# A minibinder against an Acidobacteriota acid protease

An aspartate in an Asp-Thr-Gly motif, the signature of aspartic proteases, marks this site on an acid protease from an Acidobacteriota bacterium. Nearby lie nonpolar strand residues and a largely hydrophobic helix. The binder is a helical miniprotein of 64 residues. All structures and binding effects described here come from computation, not experiment.

Target sequence, possibly one domain of the protein: MNLPAYLKSLGYIEIPFTLTRVNHIVVHAKVNGEDVVLIVDTGASRTCIAESCADRLGLTSGTVKPVAASLALPKKTKAWSKLESLDIGSLHMTDFETWIVDFSYINMLVEMKGEELCDGVLGTDILTRKSAVIDYKGRNLYLKGA

Starting binder: MIDIKKFIEELEKELKEKNITIDEAIDDLIELTFYYVRNYDPKDDDIFKDFYDKIVKTYKEQNS

Modelled complex:
Amino acid sequence: MNLPAYLKSLGYIEIPFTLTRVNHIVVHAKVNGEDVVLIVDTGASRTCIAESCADRLGLTSGTVKPVAASLALPKKTKAWSKLESLDIGSLHMTDFETWIVDFSYINMLVEMKGEELCDGVLGTDILTRKSAVIDYKGRNLYLKGA
Amino acid sequence: MIDIKKFIEELEKELKEKNITIDEAIDDLIELTFYYVRNYDPKDDDIFKDFYDKIVKTYKEQNS
């Protein structure tokens, strides 16, 4: 039994990813039914959505930071929003709280290099909760489903 | 942890010495920009933005 077959037997969802020229992991997901490009980032404590796509996704942001027992407070106040849905492969999450972050500096560089624009970051809040496995050889992210 | 000022100083030196190309400097700027966004500190705003604008301008001039 190979690793993909074993993980699937345990109820893991297989999510293909690509690597950018600087070896960032890119996955495609849906937020409120709209397609988004997310960078998988094991160094990010919270999942974030780019401010530039908030209108397209139908997001309304609050100015009050949510209280999270497992998170360190940021050095600066961040905009906050609740996603009605977040879909990654067949994984479906509802009422998901996220930060809204200005990615304009990143996206100008990414566009200049011909890479996909970044709509957000998939952080450890999801990766740990879903027991993530990153398979660089097979180019797949695995998240444990329901 | 990246010291943004030290990163910029080393990258400028490598550019002056022609150890890297402007295209490679954009790749390094992408890494620095992801760090800056994730670890934002307002004291870094001026030094980051000045360097960012300089490198982007140089890249566009060489590739226009």
């Amino acid at each position: 039994m190979n690793l993909p077959a074993y993980l699937k037997s345990l109820g893991y969802i297989e999510i293909p990813f690509t690597l950018t020229r600087v070896n960032h992991i890119v996955v495609h997901a849906k937020v409120n039914g709209e397609d988004v490009v997310l960078i998988v980032d094991t160094g990010a404590s919270r999942t974030c959505i780019a401010e530039s796509c908030a209108d397209r996704l139908g997001l309304t942001s609050g100015t009050v930071k949510p209280v999270a027992a497992s998170l360190a407070l940021p050095k600066k106040t961040k905009a906050w929003s609740k996603l009605e849905s977040l879909d990654i492969g067949s994984l479906h999450m509802t009422d998901f709280e996220t930060w809204i972050v200005d990615f304009s500096y990143i996206n100008m560089l990414v566009e200049m290099k011909g890479e996909e624009l970044c709509d957000g970051v998939l952080g450890t809040d999801i990766l740990t909760r879903k027991s993530a496995v990153i398979d660089y050889k097979g180019r797949n992210l695995y998240l444990k489903g329901a | 942890m990246i010291d943004i000022k030290k990163f910029i100083e080393e990258l400028e030196k490598e550019l002056k010495e022609k150890n890297i190309t402007i295209d490679e400097a954009i790749d390094d700027l992408i890494e620095l920009t992801f760090y800056y966004v994730r670890n934002y500190d307002p004291k870094d705003d001026d030094i980051f933005k000045d360097f960012y604008d300089k490198i982007v301008k140089t890249y566009k001039e060489q590739n226009s």

The binder's second helix runs from the target's Arg21 and Lys113 toward the motif aspartate, Asp41, while its third helix lies against target Tyr105, Met108, Leu109 and Met112. Each mutant is built on and compared with the reference, the best design up to that point, initially the starting binder. All mutations are in the binder.

## The central patch and the target helix

The first mutant changes phenylalanine 34 to threonine and tyrosine 40 to glutamate, and it ranks worse. Phe34, on the second helix, packs against target His24, Ile39 and Ile106, whereas threonine offers only a hydrogen bond to His24. Loop position 40 remains peripheral. Binder Ile30 and Arg38 gain contacts and Val37 leaves target Ile106. The lost aromatic packing is a plausible cause, although neither mutation is tested alone.

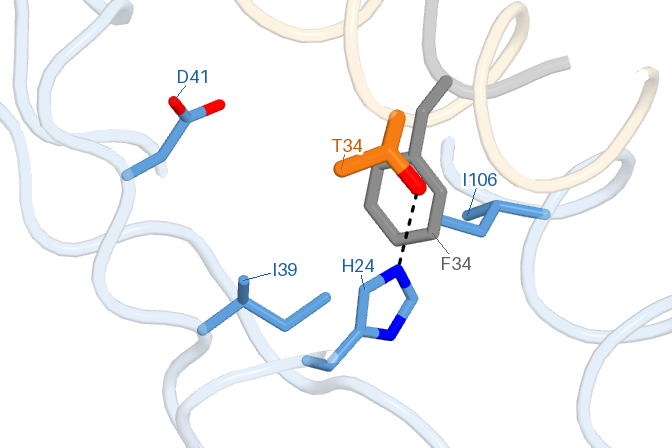
Phenylalanine 34 to threonine near target His24, Ile39, Asp41 and Ile106, with the old side chain gray, the new one orange and target residues blue. Dashes in these pictures mark polar contacts in a single prediction; the text goes by what most predictions agree on, which may be fewer bonds.

With glutamate 31 to leucine and phenylalanine 48 to tyrosine, predicted affinity decreases sharply. In the reference, Glu31 on the second helix grazes target Val22 and His24, and Phe48 on the third rests on target Tyr105. The mutant has no reliable modelled pose, so it is unclear why these modest changes cost so much.

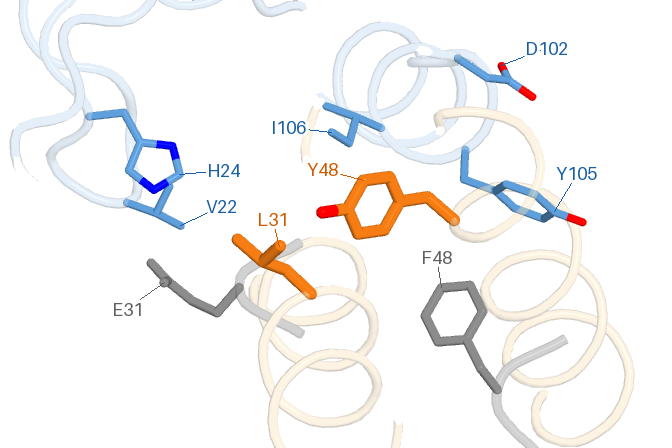
Glutamate 31 to leucine and phenylalanine 48 to tyrosine, overlaid on the reference pose near target Val22, His24, Tyr105 and Ile106.

Changing isoleucine 26 to glutamine and phenylalanine 34 to leucine gives what is expected to be a much weaker binder. No dependable complex emerges. Glutamine puts a polar group where Ile26, on the second helix, lies against target Lys113. Leucine stays hydrophobic but may cover the His24, Ile39 and Ile106 patch less well than a flat ring.

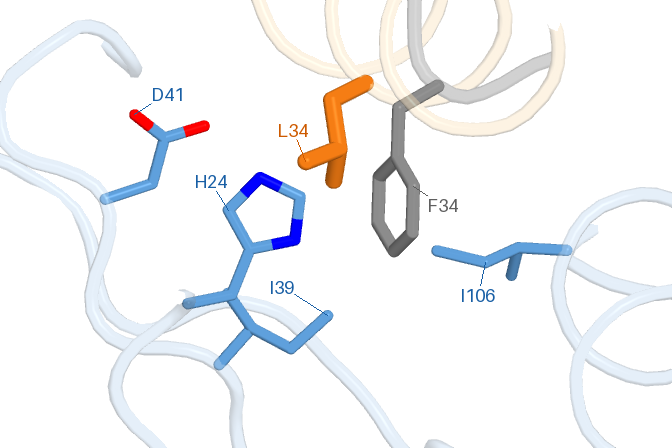
Phenylalanine 34 to leucine beside target His24, Ile39 and Ile106.

The mutant carrying isoleucine 30 to alanine and valine 56 to leucine ranks far worse. Binder Ile30 normally contacts target Leu109, and Val56, on the third helix, meets target Met108 and Met112. Shrinking one side chain could leave a gap and enlarging the other could crowd the methionines, but the mutant's placement is too uncertain to tell.

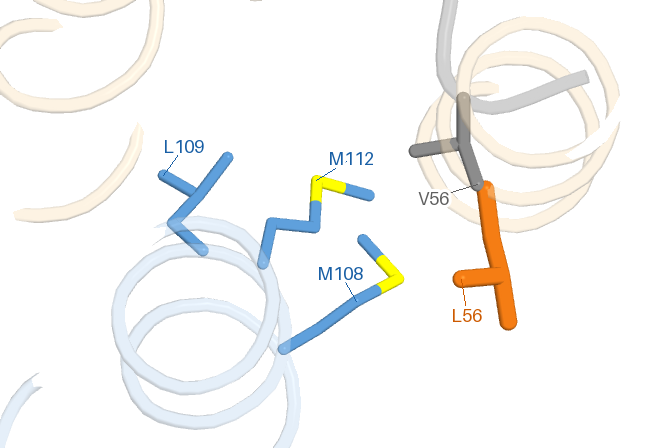
Valine 56 to leucine beside target Met108, Leu109 and Met112.

## The rim and the Val22 loop

Aspartate 41 to glutamine, together with lysine 60 to leucine, greatly decreases predicted affinity. The binder's own Asp41 sits in a loop without a persistent target contact, and its Lys60, on the third helix, only brushes target Met112. Those contacts do not explain the result, and the mutant cannot be docked with confidence.

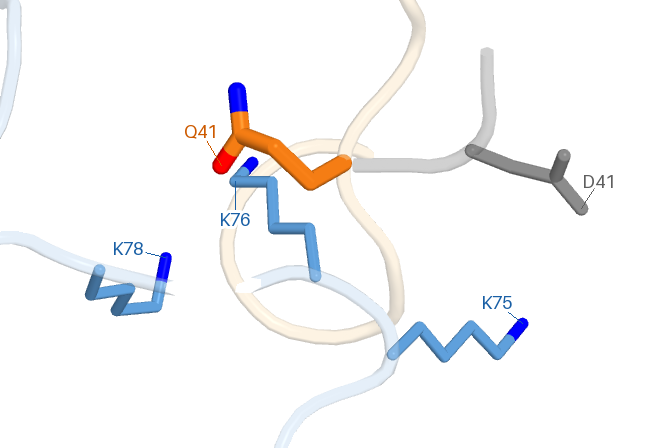
Binder aspartate 41 to glutamine, overlaid on the reference pose near target Lys75, Lys76 and Lys78.

A mutant with glutamate 31 to tryptophan and tyrosine 59 to aspartate is expected to be a far weaker binder. Its pose is unresolved. Tryptophan brings considerable bulk toward target Val22 and His24, while aspartate replaces the third-helix ring that packs on target Met112 with a short, charged group poorly suited to methionine.

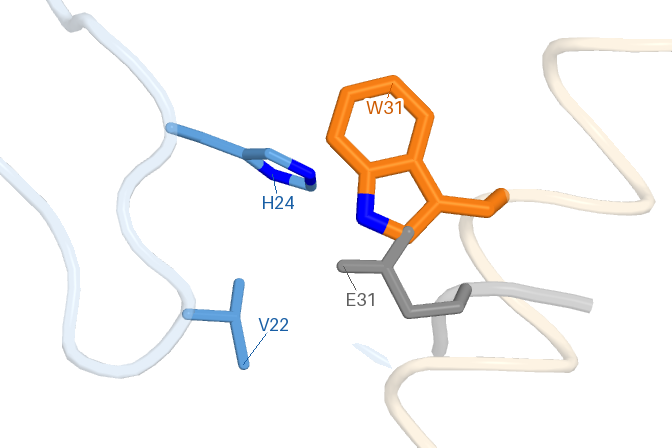
Glutamate 31 to tryptophan near target Val22 and His24.

When the same positions take glutamate 31 to arginine and tyrosine 59 to valine, the design ranks worse. Arg31 now packs against target Val22 and Val59 still reaches target Met112, but binder Val37 loses target Ile106. Valine may be too small to stand in for tyrosine, and the added Val22 contact does not secure an overall gain.

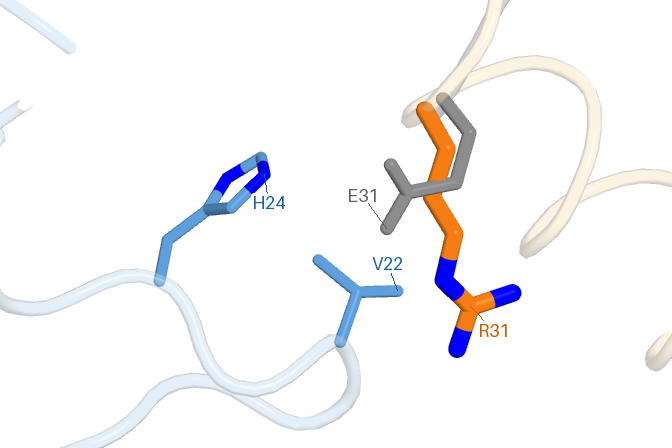
Glutamate 31 to arginine near target Val22 and His24.

Predicted affinity decreases steeply for glutamate 31 to aspartate combined with aspartate 41 to leucine. Neither original residue has a firm target contact, and the mutant yields no trustworthy pose. Both mutants that replace binder Asp41 fare badly, which could reflect a role in shaping its loop, though each carries another mutation.

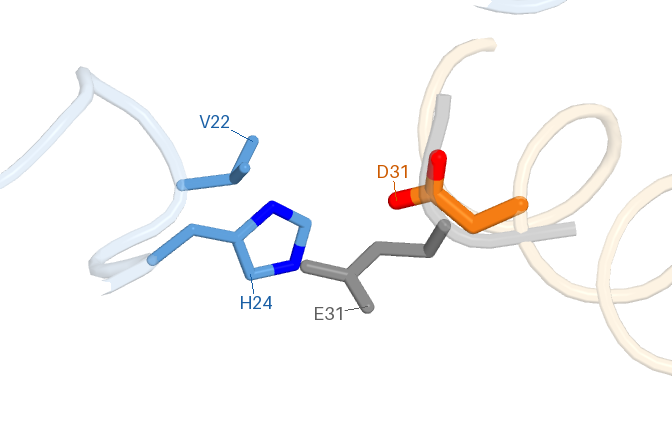
Glutamate 31 to aspartate, overlaid on the reference pose near target Val22 and His24.

The combination of aspartate 27 to asparagine and threonine 33 to isoleucine, both on the second helix, ranks far worse. Asp27 lies against target Val22 and forms a salt bridge with target Lys113, which neutral asparagine cannot reproduce. Isoleucine adds bulk where Thr33 meets target Tyr105 and Ile106. Either could matter, as the mutant's binding mode is undetermined.

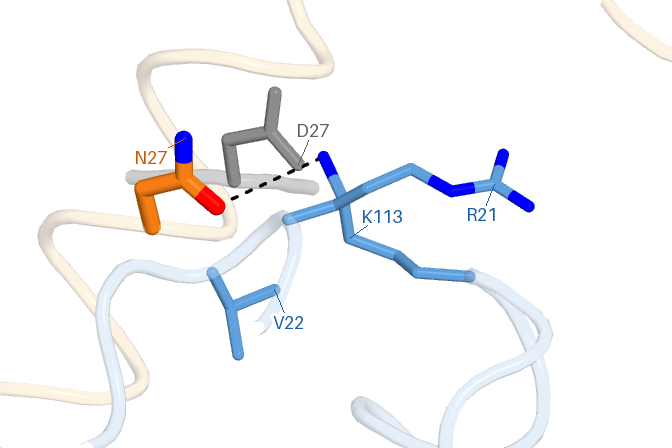
Aspartate 27 to asparagine near target Arg21, Val22 and Lys113.

Pairing glutamate 31 to asparagine with tyrosine 59 to aspartate produces a large decrease in predicted affinity. Asn31 hydrogen-bonds to target His24, binder Arg38 gains target Gly43, and Asp59 still touches target Met112. The contacts look no poorer, but a carboxylate is an unfavorable partner for methionine. Both mutants containing Asp59 rank far worse, making it a reasonable suspect.

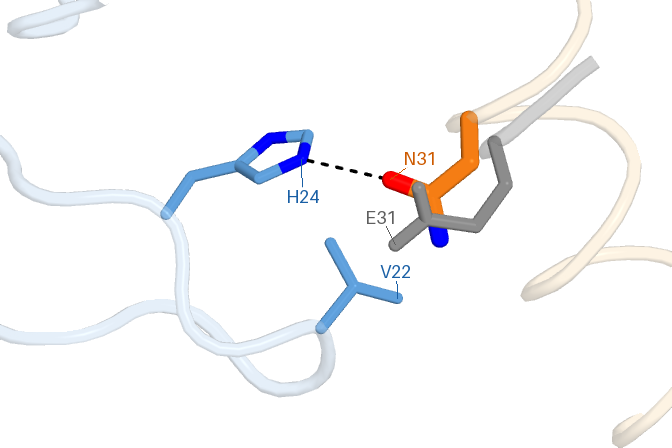
Glutamate 31 to asparagine near target Val22 and His24.

## The second helix and its neighbors

Phenylalanine 34 to asparagine with phenylalanine 48 to glutamate is expected to make a much weaker binder. Polar groups replace the ring facing target His24, Ile39 and Ile106 and the ring facing target Tyr105. No convincing pose remains, consistent with a loss of hydrophobic surface from both binding helices.

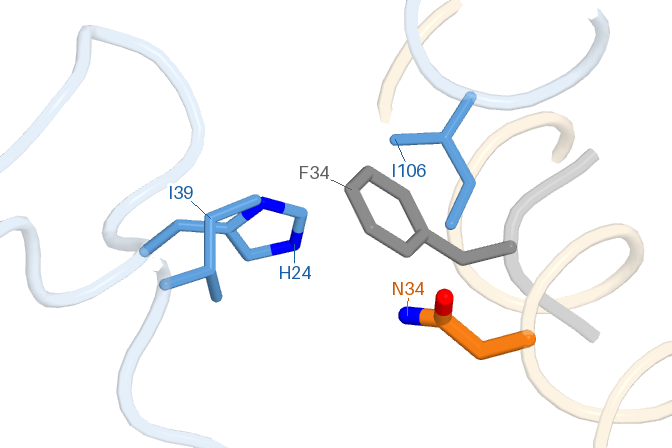
Phenylalanine 34 to asparagine beside target His24, Ile39 and Ile106.

For glutamate 31 to valine with tyrosine 40 to glycine, predicted affinity increases, and this mutant becomes the reference. Val31 packs on target Val22, a nonpolar match where glutamate only skimmed the surface. Position 40 shifts from the fringe of target Lys75 and Lys76 to that of Ser70 and Ala72. Binder Tyr36 gains target Ala72 and Arg38 gains target Ala44, while Phe48 slips off target Tyr105. Glycine may let the loop settle differently, so the gain cannot be assigned to valine alone, particularly as leucine at 31 appears in a far poorer mutant.

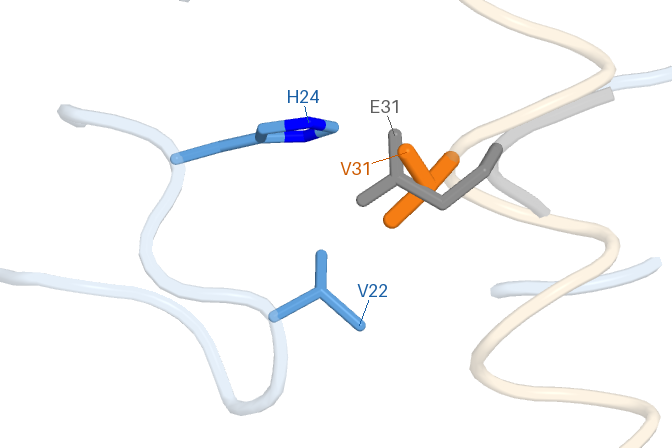
Glutamate 31 to valine near target Val22 and His24.

The mutant with threonine 33 to serine and valine 37 to leucine ranks better and is carried forward as the reference. Ser33 keeps threonine's contacts with target Tyr105 and Ile106. Further along the second helix, Leu37 packs only on target Phe103, whereas Val37 also reached Leu71 and Ile106. Binder Phe34 loses target Val121, and Tyr36 loses target Ala72. These losses do not explain the improvement. Serine and leucine may simply fit better together, and leucine generally favors a helix more than valine does.

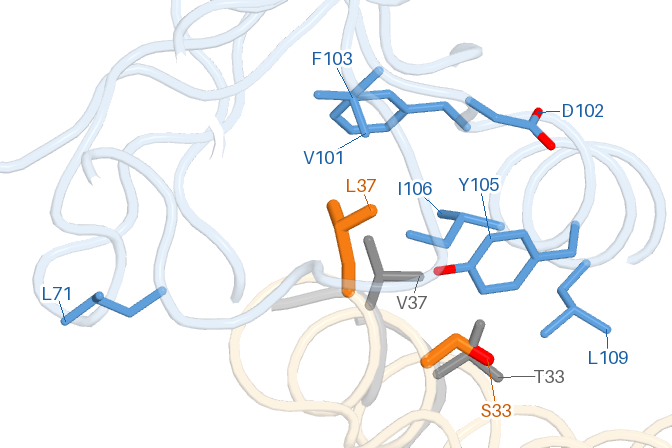
Valine 37 to leucine and threonine 33 to serine near target Leu71, Phe103, Tyr105 and Ile106.

Introducing aspartate 27 to asparagine and tyrosine 52 to glutamine greatly decreases predicted affinity. In this reference, Asp27 forms salt bridges with target Arg21 and Lys113. Asparagine trades them for a hydrogen bond to Lys113 and keeps the Val22 contact. On the third helix, Gln52 preserves tyrosine's hydrogen bond to the target Tyr105 backbone and its packing on Tyr105 and Met108, but loses Leu109. Hydrogen bonds alone apparently do not make up for the missing charge and ring.

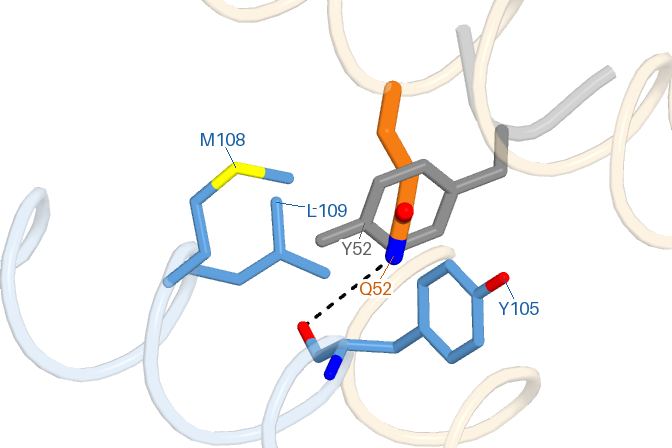
Tyrosine 52 to glutamine beside target Tyr105, Met108 and Leu109.

A design bearing phenylalanine 34 to asparagine and proline 42 to glutamine ranks far worse. Asn34 hydrogen-bonds to target Asp41 and retains Ile106, but gives up His24, Ile39 and Cys118. On the third helix, Gln42 lacks proline's faint contact with target Ala72. Binder Tyr36 and Leu37 reach target Lys76, and Leu37 makes a backbone hydrogen bond with target Lys75. Meanwhile, Ser33 loses packing on target Ile106 and Arg38 on target Asp41. The second helix seems to shift without its phenylalanine.

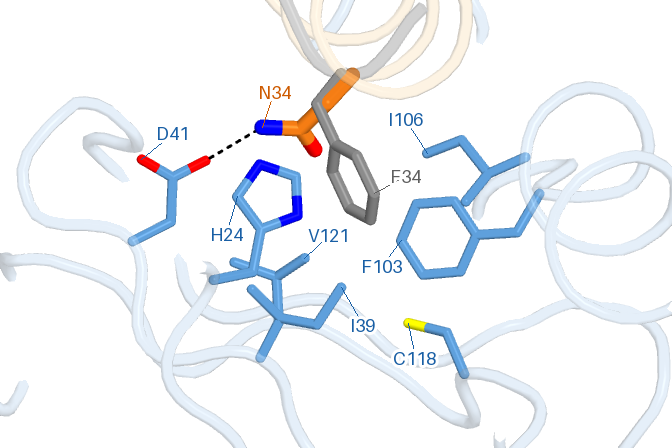
Phenylalanine 34 to asparagine near target His24, Ile39, Asp41, Ile106 and Cys118.

## The basic edge and the motif loop

With isoleucine 26 to glutamate and phenylalanine 34 to tryptophan, the design is expected to be a far weaker binder. Trp34 keeps phenylalanine's partners and adds target Val121. Glu26 forms salt bridges with target Arg21 and Lys113, but leaves Leu109 and approaches the like charge of target Glu115. Binder Ile30 and Tyr36 gain contacts, yet Asp23 loses its backbone hydrogen bond to target Lys113, Asp27 its salt bridge to that lysine, and Leu29 its packing on target Leu109. Glutamate may compete with the existing aspartates, or the larger ring may displace the helix.

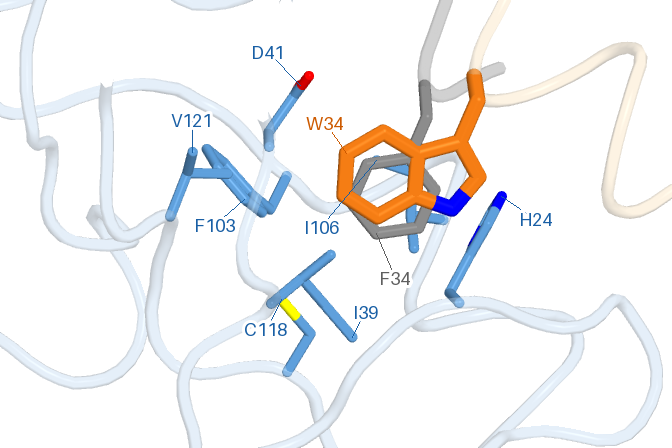
Phenylalanine 34 to tryptophan near target His24, Ile39, Ile106, Cys118 and Val121.

Lysine 16 to serine with isoleucine 26 to valine leaves predicted affinity essentially unchanged, so the reference stays. Position 16, on the first helix, has no lasting target contact in either form. Val26 keeps target Lys113 and exchanges Leu109 for Met112, suggesting that a smaller branched hydrophobe serves about as well.

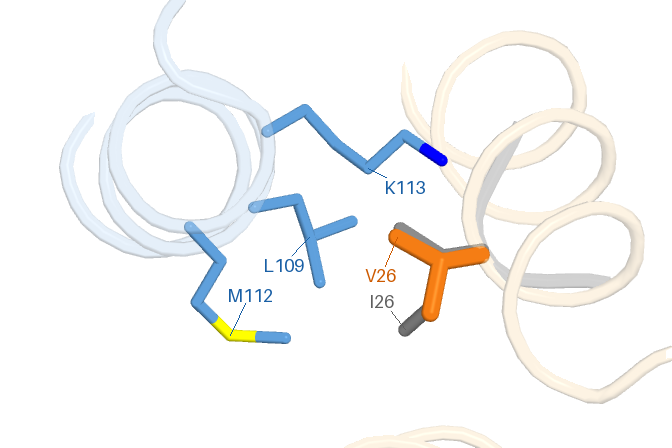
Isoleucine 26 to valine beside target Leu109, Met112 and Lys113.

The mutant combining isoleucine 30 to proline and arginine 38 to valine ranks far worse and has no credible pose. Proline is likely to distort the second helix where Ile30 meets target Leu109. Valine has neither the charge for Arg38's salt bridge with target Asp41 nor the length that presumably lets it reach Gly43 and Ala44.

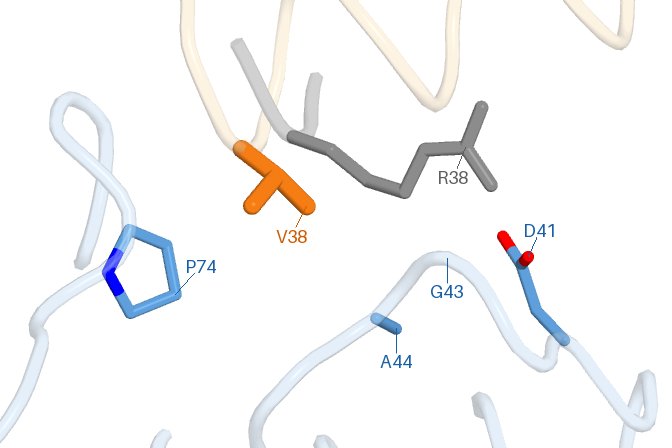
Arginine 38 to valine near target Asp41, Gly43 and Ala44.

After lysine 5 to leucine and isoleucine 26 to valine, the design ranks about the same and the reference is retained. Position 5, also on the first helix, makes no stable target contact before or after. Val26 here keeps target Leu109 and Lys113 and adds Met112, again with no evident advantage over isoleucine.

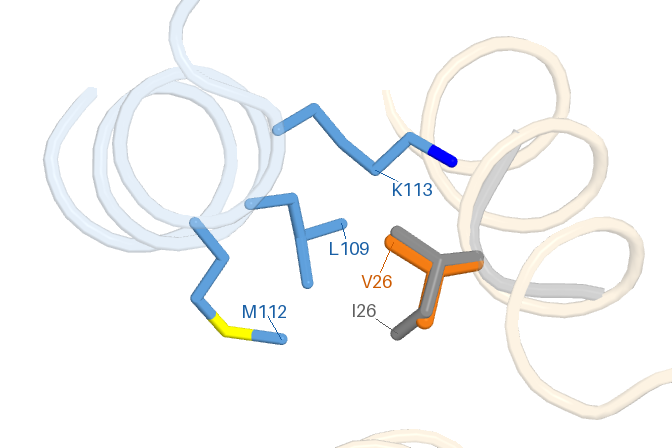
Isoleucine 26 to valine near target Leu109, Met112 and Lys113.

## The interface as a whole

The best design carries glutamate 31 to valine, threonine 33 to serine, valine 37 to leucine and tyrosine 40 to glycine. It ranks far better than the starting binder, and its interface is predicted with confidence.

Final binder: MIDIKKFIEELEKELKEKNITIDEAIDDLIVLSFYYLRNGDPKDDDIFKDFYDKIVKTYKEQNS

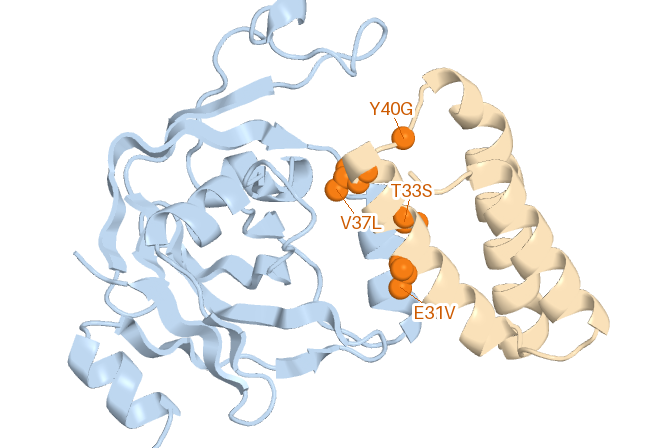
The final complex, with the target pale blue, the binder pale orange and side chains that differ from the start as orange spheres.

The predictions favor a hydrophobic center with complementary charges at its ends, although paired mutations leave individual contributions uncertain. Binder Phe34 covers target His24, Ile39, Ile106 and Cys118, and every replacement tried, smaller or larger, occurs in a poorer mutant. Around it, the favored arrangement has Val31 on target Val22, a small Ser33 against Tyr105 and Ile106, and Leu37 on Phe103, with glycine at binder position 40.

The target helix is best matched by aliphatic side chains at binder positions 26, 29, 30 and 56, with isoleucine or valine acceptable at 26, and by the rings of Phe48, Tyr52 and Tyr59. Binder Asp23 and Asp27 pair with target Arg21 and Lys113 at one end, and binder Arg38 pairs with target Asp41 at the other.

The predictions argue against neutralizing binder Asp27 or Arg38, placing polar residues at 26, putting proline within the second helix, or disturbing the binder's Asp41. Above all, they disfavor trading aromatic packing for polar side chains, even when a new hydrogen bond forms.